The binder, an antibody Fv, covers a largely helical patch on an aromatic-ring-hydroxylating dioxygenase from Gammaproteobacteria bacterium BRH_c0, where exposed hydrophobic side chains lie among charged ones. All structures and outcomes here come from computational prediction and may not match real binding.

Target: MTNLAVEKPDNLAPHTDRIAVGSPLYNQIVEHLYDEAALLDNLDLRTWQKSFTDDILYQAPVQITGRKSERLPKKRQMMHLFENYFSMEMRIHKVHDTAVCWAEEPRSRTRRLITNIRAWKTETENELSVVSYFLIPRNRFESNEYQILSGERQDRFRLIDGELKLARRNIILDMSVLSMPNLAIFL

Starting design: VH: QVQLVQSGSEVKKPGASVKVSCKASGYTFTDYIISWVRQAPGQGLEWMGWIYPKVDYEKYGNNLQGRVTVTTDTSTATAYMEVRSLTSDDTAVYYCARDANPNYEGDGGVWGQGTLVTVSS VL: DVVMTQSPLSLPVTLGQPASISCRSSQSLKPNRLGRTLNWFQQRPGQSPRRLIYKISNRSSGVPDRFSGSGSGTTFTLKISRVEAEDVGIYYCMQSEELPYTFGQGTKVEIK

A model of the two together, with the target as the first chain:
Amino acid sequence: MTNLAVEKPDNLAPHTDRIAVGSPLYNQIVEHLYDEAALLDNLDLRTWQKSFTDDILYQAPVQITGRKSERLPKKRQMMHLFENYFSMEMRIHKVHDTAVCWAEEPRSRTRRLITNIRAWKTETENELSVVSYFLIPRNRFESNEYQILSGERQDRFRLIDGELKLARRNIILDMSVLSMPNLAIFL
Amino acid sequence: QVQLVQSGSEVKKPGASVKVSCKASGYTFTDYIISWVRQAPGQGLEWMGWIYPKVDYEKYGNNLQGRVTVTTDTSTATAYMEVRSLTSDDTAVYYCARDANPNYEGDGGVWGQGTLVTVSS
Amino acid sequence: DVVMTQSPLSLPVTLGQPASISCRSSQSLKPNRLGRTLNWFQQRPGQSPRRLIYKISNRSSGVPDRFSGSGSGTTFTLKISRVEAEDVGIYYCMQSEELPYTFGQGTKVEIK
Repeated sequence: MTNLAVEKPDNLAPHTDRIAVGSPLYNQIVEHLYDEAALLDNLDLRTWQKSFTDDILYQAPVQITGRKSERLPKKRQMMHLFENYFSMEMRIHKVHDTAVCWAEEPRSRTRRLITNIRAWKTETENELSVVSYFLIPRNRFESNEYQILSGERQDRFRLIDGELKLARRNIILDMSVLSMPNLAIFL
Repeated sequence: QVQLVQSGSEVKKPGASVKVSCKASGYTFTDYIISWVRQAPGQGLEWMGWIYPKVDYEKYGNNLQGRVTVTTDTSTATAYMEVRSLTSDDTAVYYCARDANPNYEGDGGVWGQGTLVTVSS
Repeated sequence: DVVMTQSPLSLPVTLGQPASISCRSSQSLKPNRLGRTLNWFQQRPGQSPRRLIYKISNRSSGVPDRFSGSGSGTTFTLKISRVEAEDVGIYYCMQSEELPYTFGQGTKVEIK
């Protein structure tokens, strides 16, 4: 059987049909992203998962230091995360199992700030391209450490029965992999 | 070719532990769930547990009372199952099996050869 | 736990004749997107089990077309259209919708 999971990011398509800031569709996108951030901050991951398409790809490529010409080909690029529907479901189940074990003392708090939202229609009628920046202060409950995660999300959403469903999320982290050895939160 | 090769048979005393290995080859180890199934002499199949190496997430059968641990070593493509506090009721052939690839429909299809564990005093 | 109940537990058969094994679940099984709801396994004497059927009716690779699966809800059936000598063994159903996965008790198929 051919492995159909040779899954390249589809985030290189040109952006040609801008969705205007303040338009009804733009406002729907912003509302969705803000609601998503609230779900993630509250660890309501089961509700979040309802917004996935069946063919979701969720990935965070490893950023390799050095000149751009010296980077590995995209086919060989190492991934911080490379997830599909089932692997995301399993990660969500794992978080749920863990959260039940320590629900009295949460291990950390996050407050996702989603900003600089830009959106385009694509050549696919029911598919939208959305780019956002994120800034996530994270307070580690067991230490005085206060971490800040920042980066960019390159999303594809599909409109299905008037609802936005996440089909692609490509995450570009500002931090190197050395300062974030295990990405334990969803972005 | 896809293979699962298990460690050899073992004889144990009650109260001891046993750890069975399952070496995988011929495929990308982290892409598939590994299930553990046992079969007592003359009895049917009993699902013991399951691990998804990509996420390091495992689940167990309820009748095992916390005595079973499944793990993987992705660097050697090997799954392990340990049963603690053995009793004579744990005498069985223990199988590892590659379950379906969770990313698409398909036949996981491959079982190890089985490992006989005998618990006797 | 979902209880799977097979019948019959012993099935003497005549070569060339059809055979049928029933499996009933204690709760309705629904296809899930990524898993298999109901599976059938064959264990020939002295061998590891092998999967015959997944997702109720899909034959695994290399399984002869004389094997077929059907059913829905709580009742499922494995049929062998013409029994051959190599079909001797024990047959198990297994639900794979909810954890823990559970097997039926097995049906021993023997040639009369």

Numbering is sequential along each chain. Binder residues are marked heavy or light, and all others belong to the target. Initially, heavy CDR-H2 lies along the helical stretch from Phe86 to Asp97, while light CDR-L1 reaches Asp54, Tyr85 and Phe86. Each trial is compared with the incumbent, the best design so far.

Q: Do light Leu34 to Phe and light Gly35 to Lys favour or disfavour binding?

A: They are predicted to do neither. In a shifted pose, the larger ring at light 34 keeps Tyr85 but trades Phe86 for Asp54, perhaps an even exchange. Light 35, also in CDR-L1, makes no lasting contact either way.

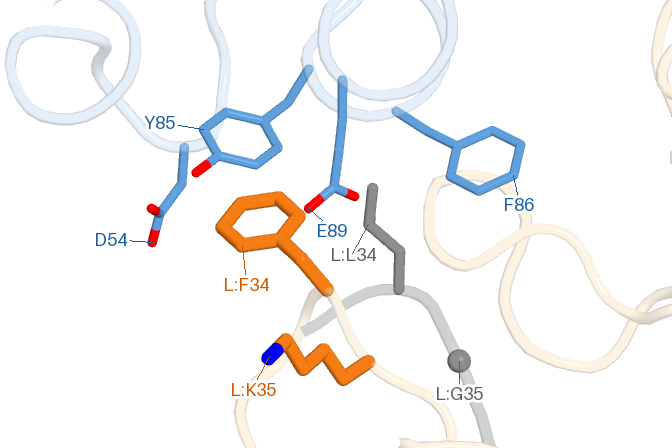
Light Leu34 to Phe and Gly35 to Lys near Asp54, Tyr85 and Phe86, with old side chains gray, new ones orange and target residues blue. These views use one predicted model apiece and draw its polar contacts as dashes; some don't hold up in repeat predictions, and the text doesn't count them.

Q: Do heavy Asp31 to Leu and heavy Tyr52 to Gln help binding or hurt it?

A: They hurt it badly in the prediction, leaving no reliable pose. Heavy Asp31 had no stable contact, but heavy Tyr52 rested against Phe86, Ser87 and Met90. Flexible, polar glutamine probably cannot replace a ring on that mostly hydrophobic surface.

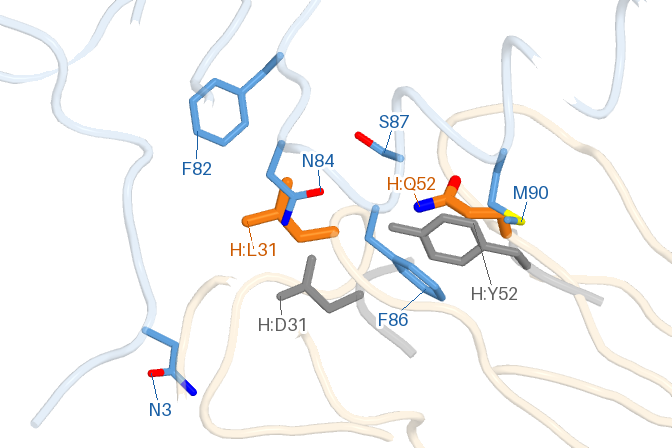
Heavy Tyr52 to Gln and Asp31 to Leu, with Phe86, Ser87 and Met90.

Q: Do heavy Asp56 to Glu and heavy Tyr104 to Asp do anything to binding at all?

A: Not really, the predicted effect is neutral, though the pose moves. Heavy 56 still hydrogen-bonds to Lys94 through its backbone, which a longer side chain need not disturb. Heavy 104 loses Met1, a contact that seems dispensable.

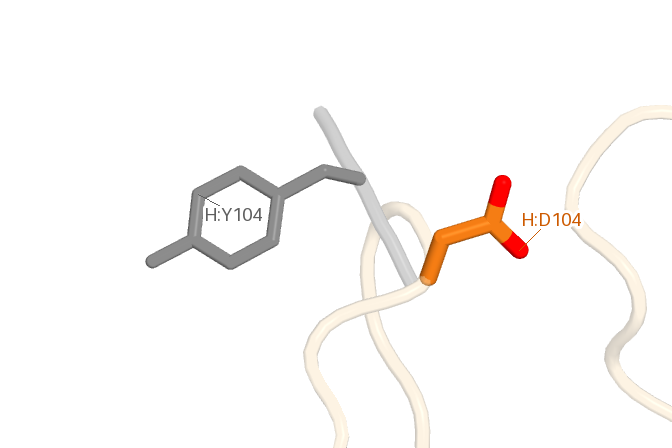
Heavy Tyr104 to Asp, with no target residue close enough to draw.

Q: How do heavy Ala100 to Asn and heavy Glu105 to Leu change binding?

A: They boost predicted binding, and both carry forward in the new incumbent. Neither CDR-H3 position holds a steady contact before or after, so direct contacts do not explain the gain. The pose shifts, possibly because the loop settles differently.

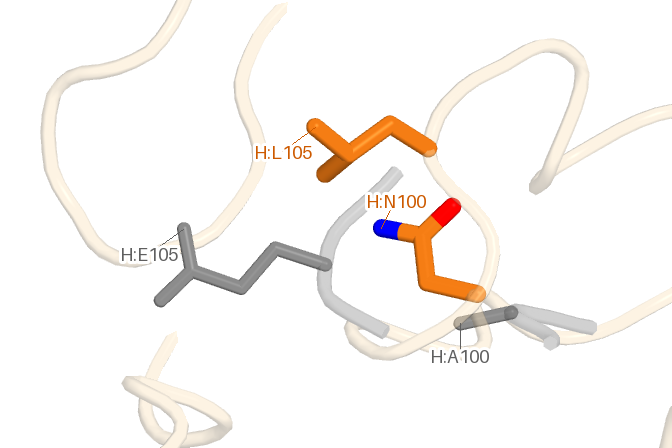
Heavy Glu105 to Leu and Ala100 to Asn, with no target residue within drawing range.

Q: Are heavy Ile33 to Tyr and heavy Tyr52 to Asn favourable or unfavourable?

A: They are computed to be very unfavourable, and no convincing complex forms. Both original residues leaned on Phe86. Tyrosine may crowd heavy 33, while asparagine may be too small and polar to span Phe86 and Met90 from heavy 52.

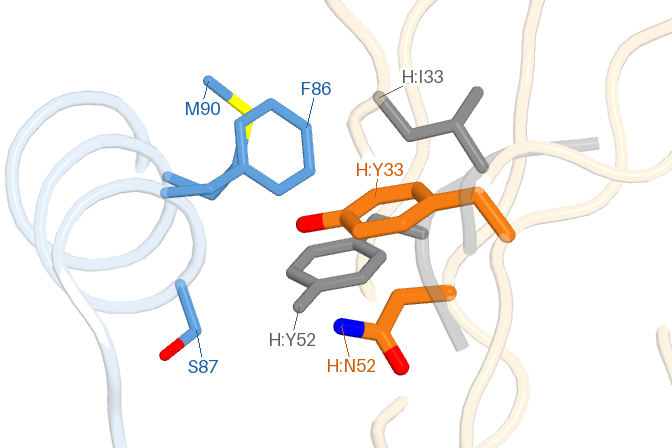
Heavy Tyr52 to Asn and Ile33 to Tyr beside Phe86, Ser87 and Met90.

Q: Do heavy Tyr57 to Arg and light Arg36 to Thr favour binding or disfavour it?

A: They strongly disfavour predicted binding, and the placement becomes uncertain. Heavy Tyr57 lay against Met90, His93, Lys94 and Asp97, hydrogen-bonding to the last. Arginine may sit poorly beside Lys94, and threonine cannot reproduce light Arg36's salt bridge with Glu89. Either could be responsible.

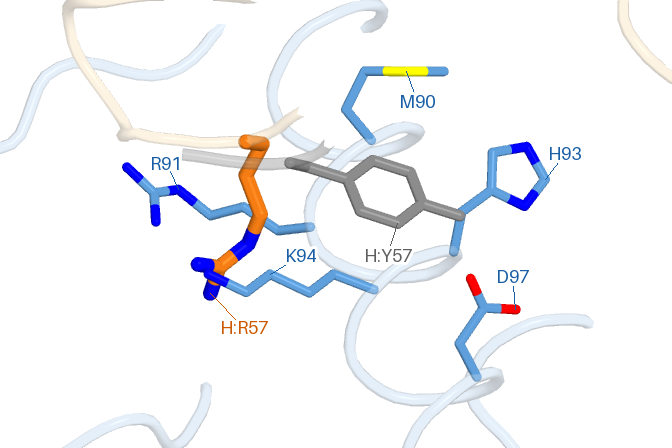
Heavy Tyr57 to Arg among Met90, His93, Lys94 and Asp97.

Q: Do heavy Lys54 to His and heavy Val55 to Thr affect binding at all?

A: Yes, they are expected to weaken it greatly, with no dependable pose remaining. Heavy Lys54 touched Ser87 and hydrogen-bonded to the Phe82 backbone, which shorter histidine may not reach. Heavy Val55 nestled against Met90, Arg91 and Lys94, where threonine's hydroxyl could be awkward to bury.

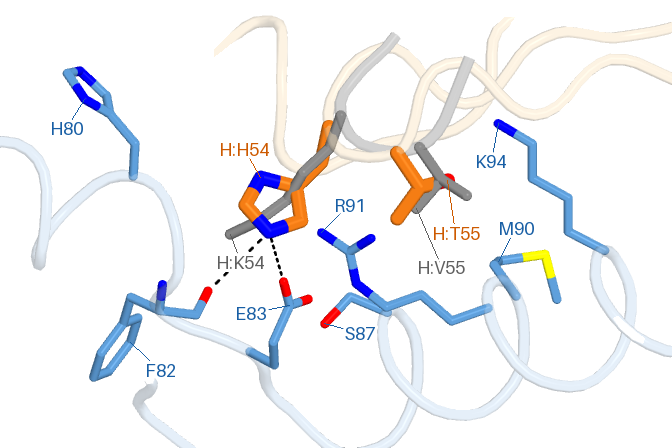
Heavy Lys54 to His and Val55 to Thr near Phe82, Ser87, Met90, Arg91 and Lys94.

Q: What do light Leu34 to Phe and light Pro100 to Leu do to binding?

A: They improve predicted binding, and both join the incumbent. Light 34 touches Tyr85 before and after, and light 100 has no steady contact. However, neighbouring light Leu99 in CDR-L3 now meets Met90 and His93. Removing proline may free that loop, although neither mutation is tested alone.

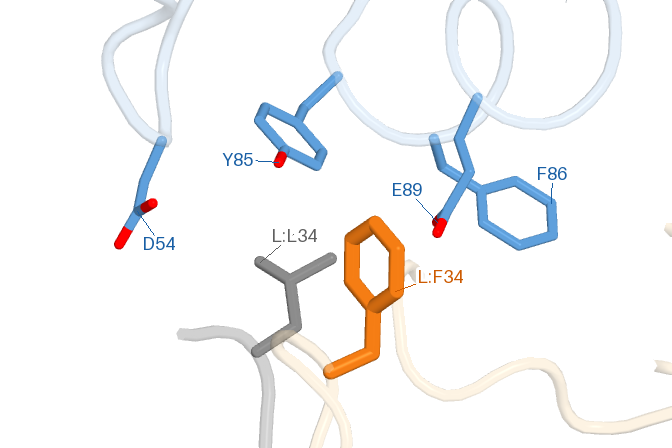
Light Leu34 to Phe near Asp54, Tyr85, Phe86 and Glu89.

Q: Do light Phe34 to Ile and light Leu99 to Ile work for or against binding?

A: Neither, by prediction. Light Ile34 keeps Tyr85 and adds Phe86, while light Ile99 retains Met90 and His93. Both sites apparently accept a differently shaped hydrophobic side chain.

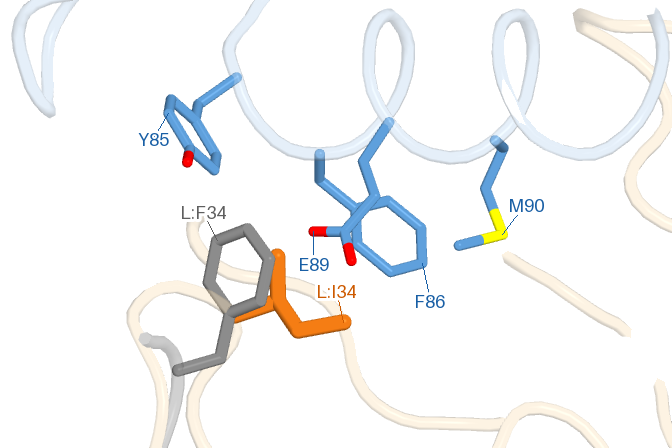
Light Phe34 to Ile beside Tyr85 and Phe86.

Q: Do heavy Ile33 to Gly and heavy Tyr57 to Phe help or hinder binding?

A: They hinder modelled binding severely. Glycine loses the contact with Phe86. Phenylalanine preserves the packing at heavy 57 but lacks the hydroxyl to bond with Asp97. The pose moves, and heavy Lys54 loses a backbone hydrogen bond to Arg91. These losses cannot be weighed separately.

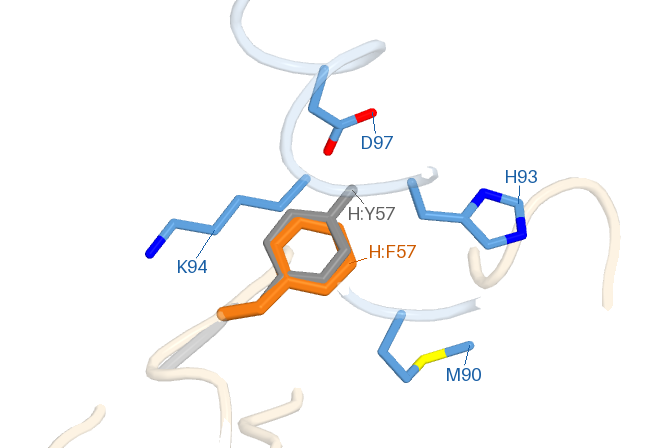
Heavy Tyr57 to Phe with Met90, His93, Lys94 and Asp97.

Q: Do heavy Tyr52 to Asp and light Phe34 to Leu make any difference to binding?

A: Yes, they weaken it in the prediction. Heavy Asp52 only grazes Phe86 and Met90, and light Leu34 leaves Tyr85 for Phe86 and Glu89. In the altered pose, heavy Pro102 gains Phe86, but heavy Lys54 loses its bond to Arg91. Replacing a ring with a short acid seems the likelier cause.

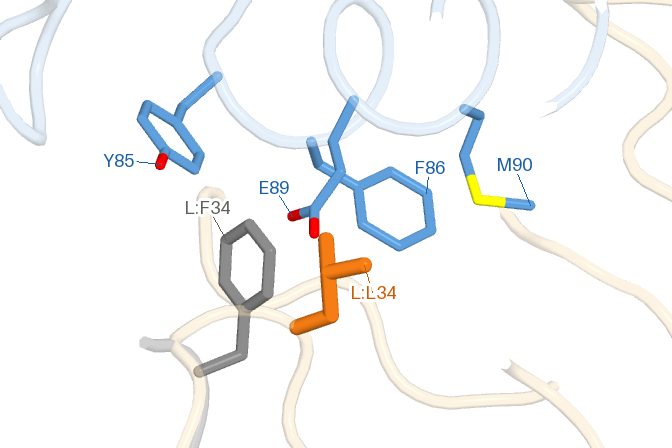
Light Phe34 to Leu near Tyr85, Phe86 and Glu89.

Q: How do heavy Tyr52 to Phe and heavy Asn101 to Ser alter binding?

A: They leave predicted binding about as is. Heavy Phe52 still covers Phe86, Ser87 and Met90, suggesting that the ring matters more than its hydroxyl. Heavy 101 remains without a stable contact, and heavy Lys54 slips off Ser87.

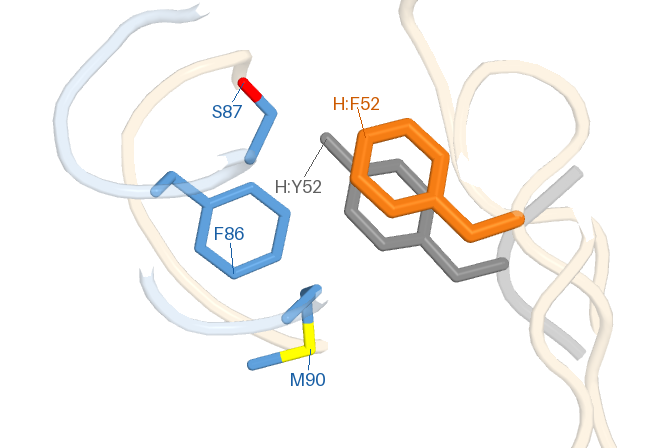
Heavy Tyr52 to Phe against Phe86, Ser87 and Met90.

Q: Do heavy Tyr57 to Glu and light Arg33 to Lys favour or disfavour binding?

A: They are predicted to disfavour it sharply, and no trustworthy pose emerges. Glutamate removes the ring and could repel Asp97. Light Arg33 formed a salt bridge with Asp54 and a hydrogen bond to Tyr85; lysine keeps the charge but may not manage both.

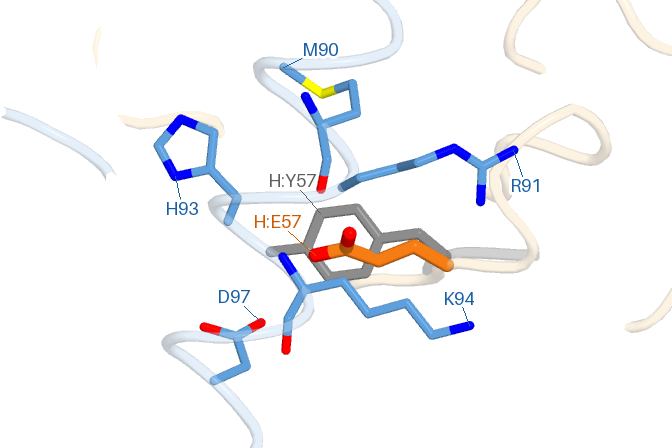
Heavy Tyr57 to Glu near Met90, His93, Lys94 and Asp97.

Q: Do heavy Asp31 to Ser and heavy Asn103 to Tyr aid binding or impair it?

A: Neither, the prediction suggests. Heavy 31 still has no lasting contact, and heavy 103 exchanges Phe86 for Asn84. As the pose adjusts, heavy Pro102 picks up Phe86 and heavy Lys54 reaches Glu83, perhaps compensating.

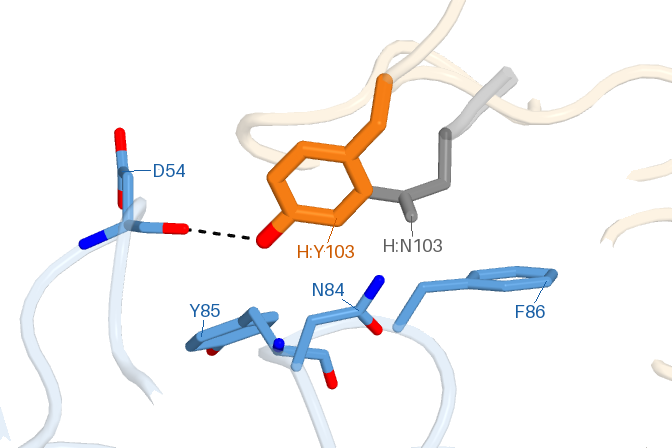
Heavy Asn103 to Tyr near Asn84 and Phe86.

Q: Do heavy Tyr104 to Glu and light Phe34 to Gly do anything to binding?

A: Not much, as modelled. Heavy 104 gives up a faint brush with Phe86, and light 34 loses Tyr85. Both side chains therefore look dispensable here.

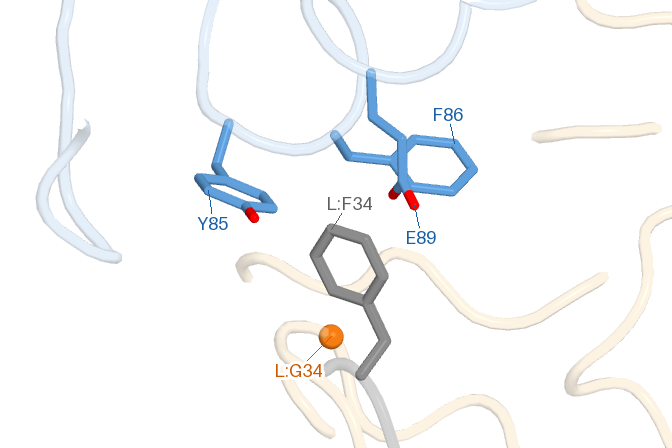
Light Phe34 to Gly near Tyr85, Phe86 and Glu89.

The best design overall combines heavy Ala100 to Asn, heavy Glu105 to Leu, light Leu34 to Phe and light Pro100 to Leu. It is predicted to bind far better than the start, with moderate confidence in its interface.

Final design: VH: QVQLVQSGSEVKKPGASVKVSCKASGYTFTDYIISWVRQAPGQGLEWMGWIYPKVDYEKYGNNLQGRVTVTTDTSTATAYMEVRSLTSDDTAVYYCARDNNPNYLGDGGVWGQGTLVTVSS VL: DVVMTQSPLSLPVTLGQPASISCRSSQSLKPNRFGRTLNWFQQRPGQSPRRLIYKISNRSSGVPDRFSGSGSGTTFTLKISRVEAEDVGIYYCMQSEELLYTFGQGTKVEIK

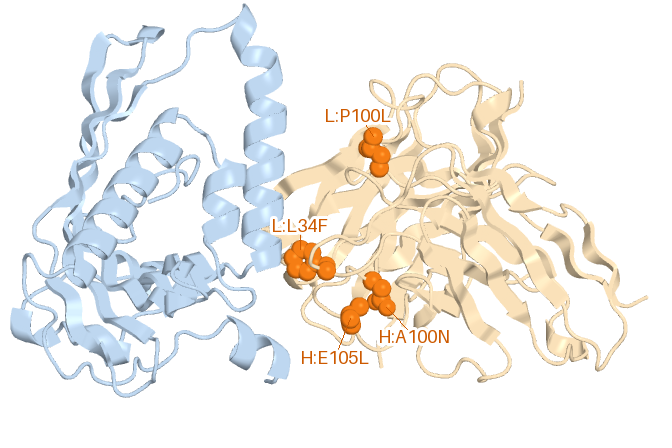
The final complex, with the target pale blue, the binder pale orange and side chains that differ from the start as orange spheres.

For this target, the predictions favour hydrophobic cover over Phe86 and Met90, edged by polar contacts. That means an aromatic ring at heavy 52, isoleucine at heavy 33, valine at heavy 55, and leucine or isoleucine at light 99. Tyrosine suits heavy 57, where it both packs and bonds to Asp97. Long positive side chains pair with the surrounding acids: heavy Lys54 with Glu7, heavy Lys59 with Asp97, and light Arg33 with Asp54.

Light 34 and heavy 104 appear tolerant, and changes beside the contacts in CDR-H3 and CDR-L3 may help indirectly. Although mutations always came in pairs, the predictions argue against small or polar replacements at heavy 52, charges at heavy 57, drastic size changes at heavy 33, and disturbing heavy 54 and 55 together.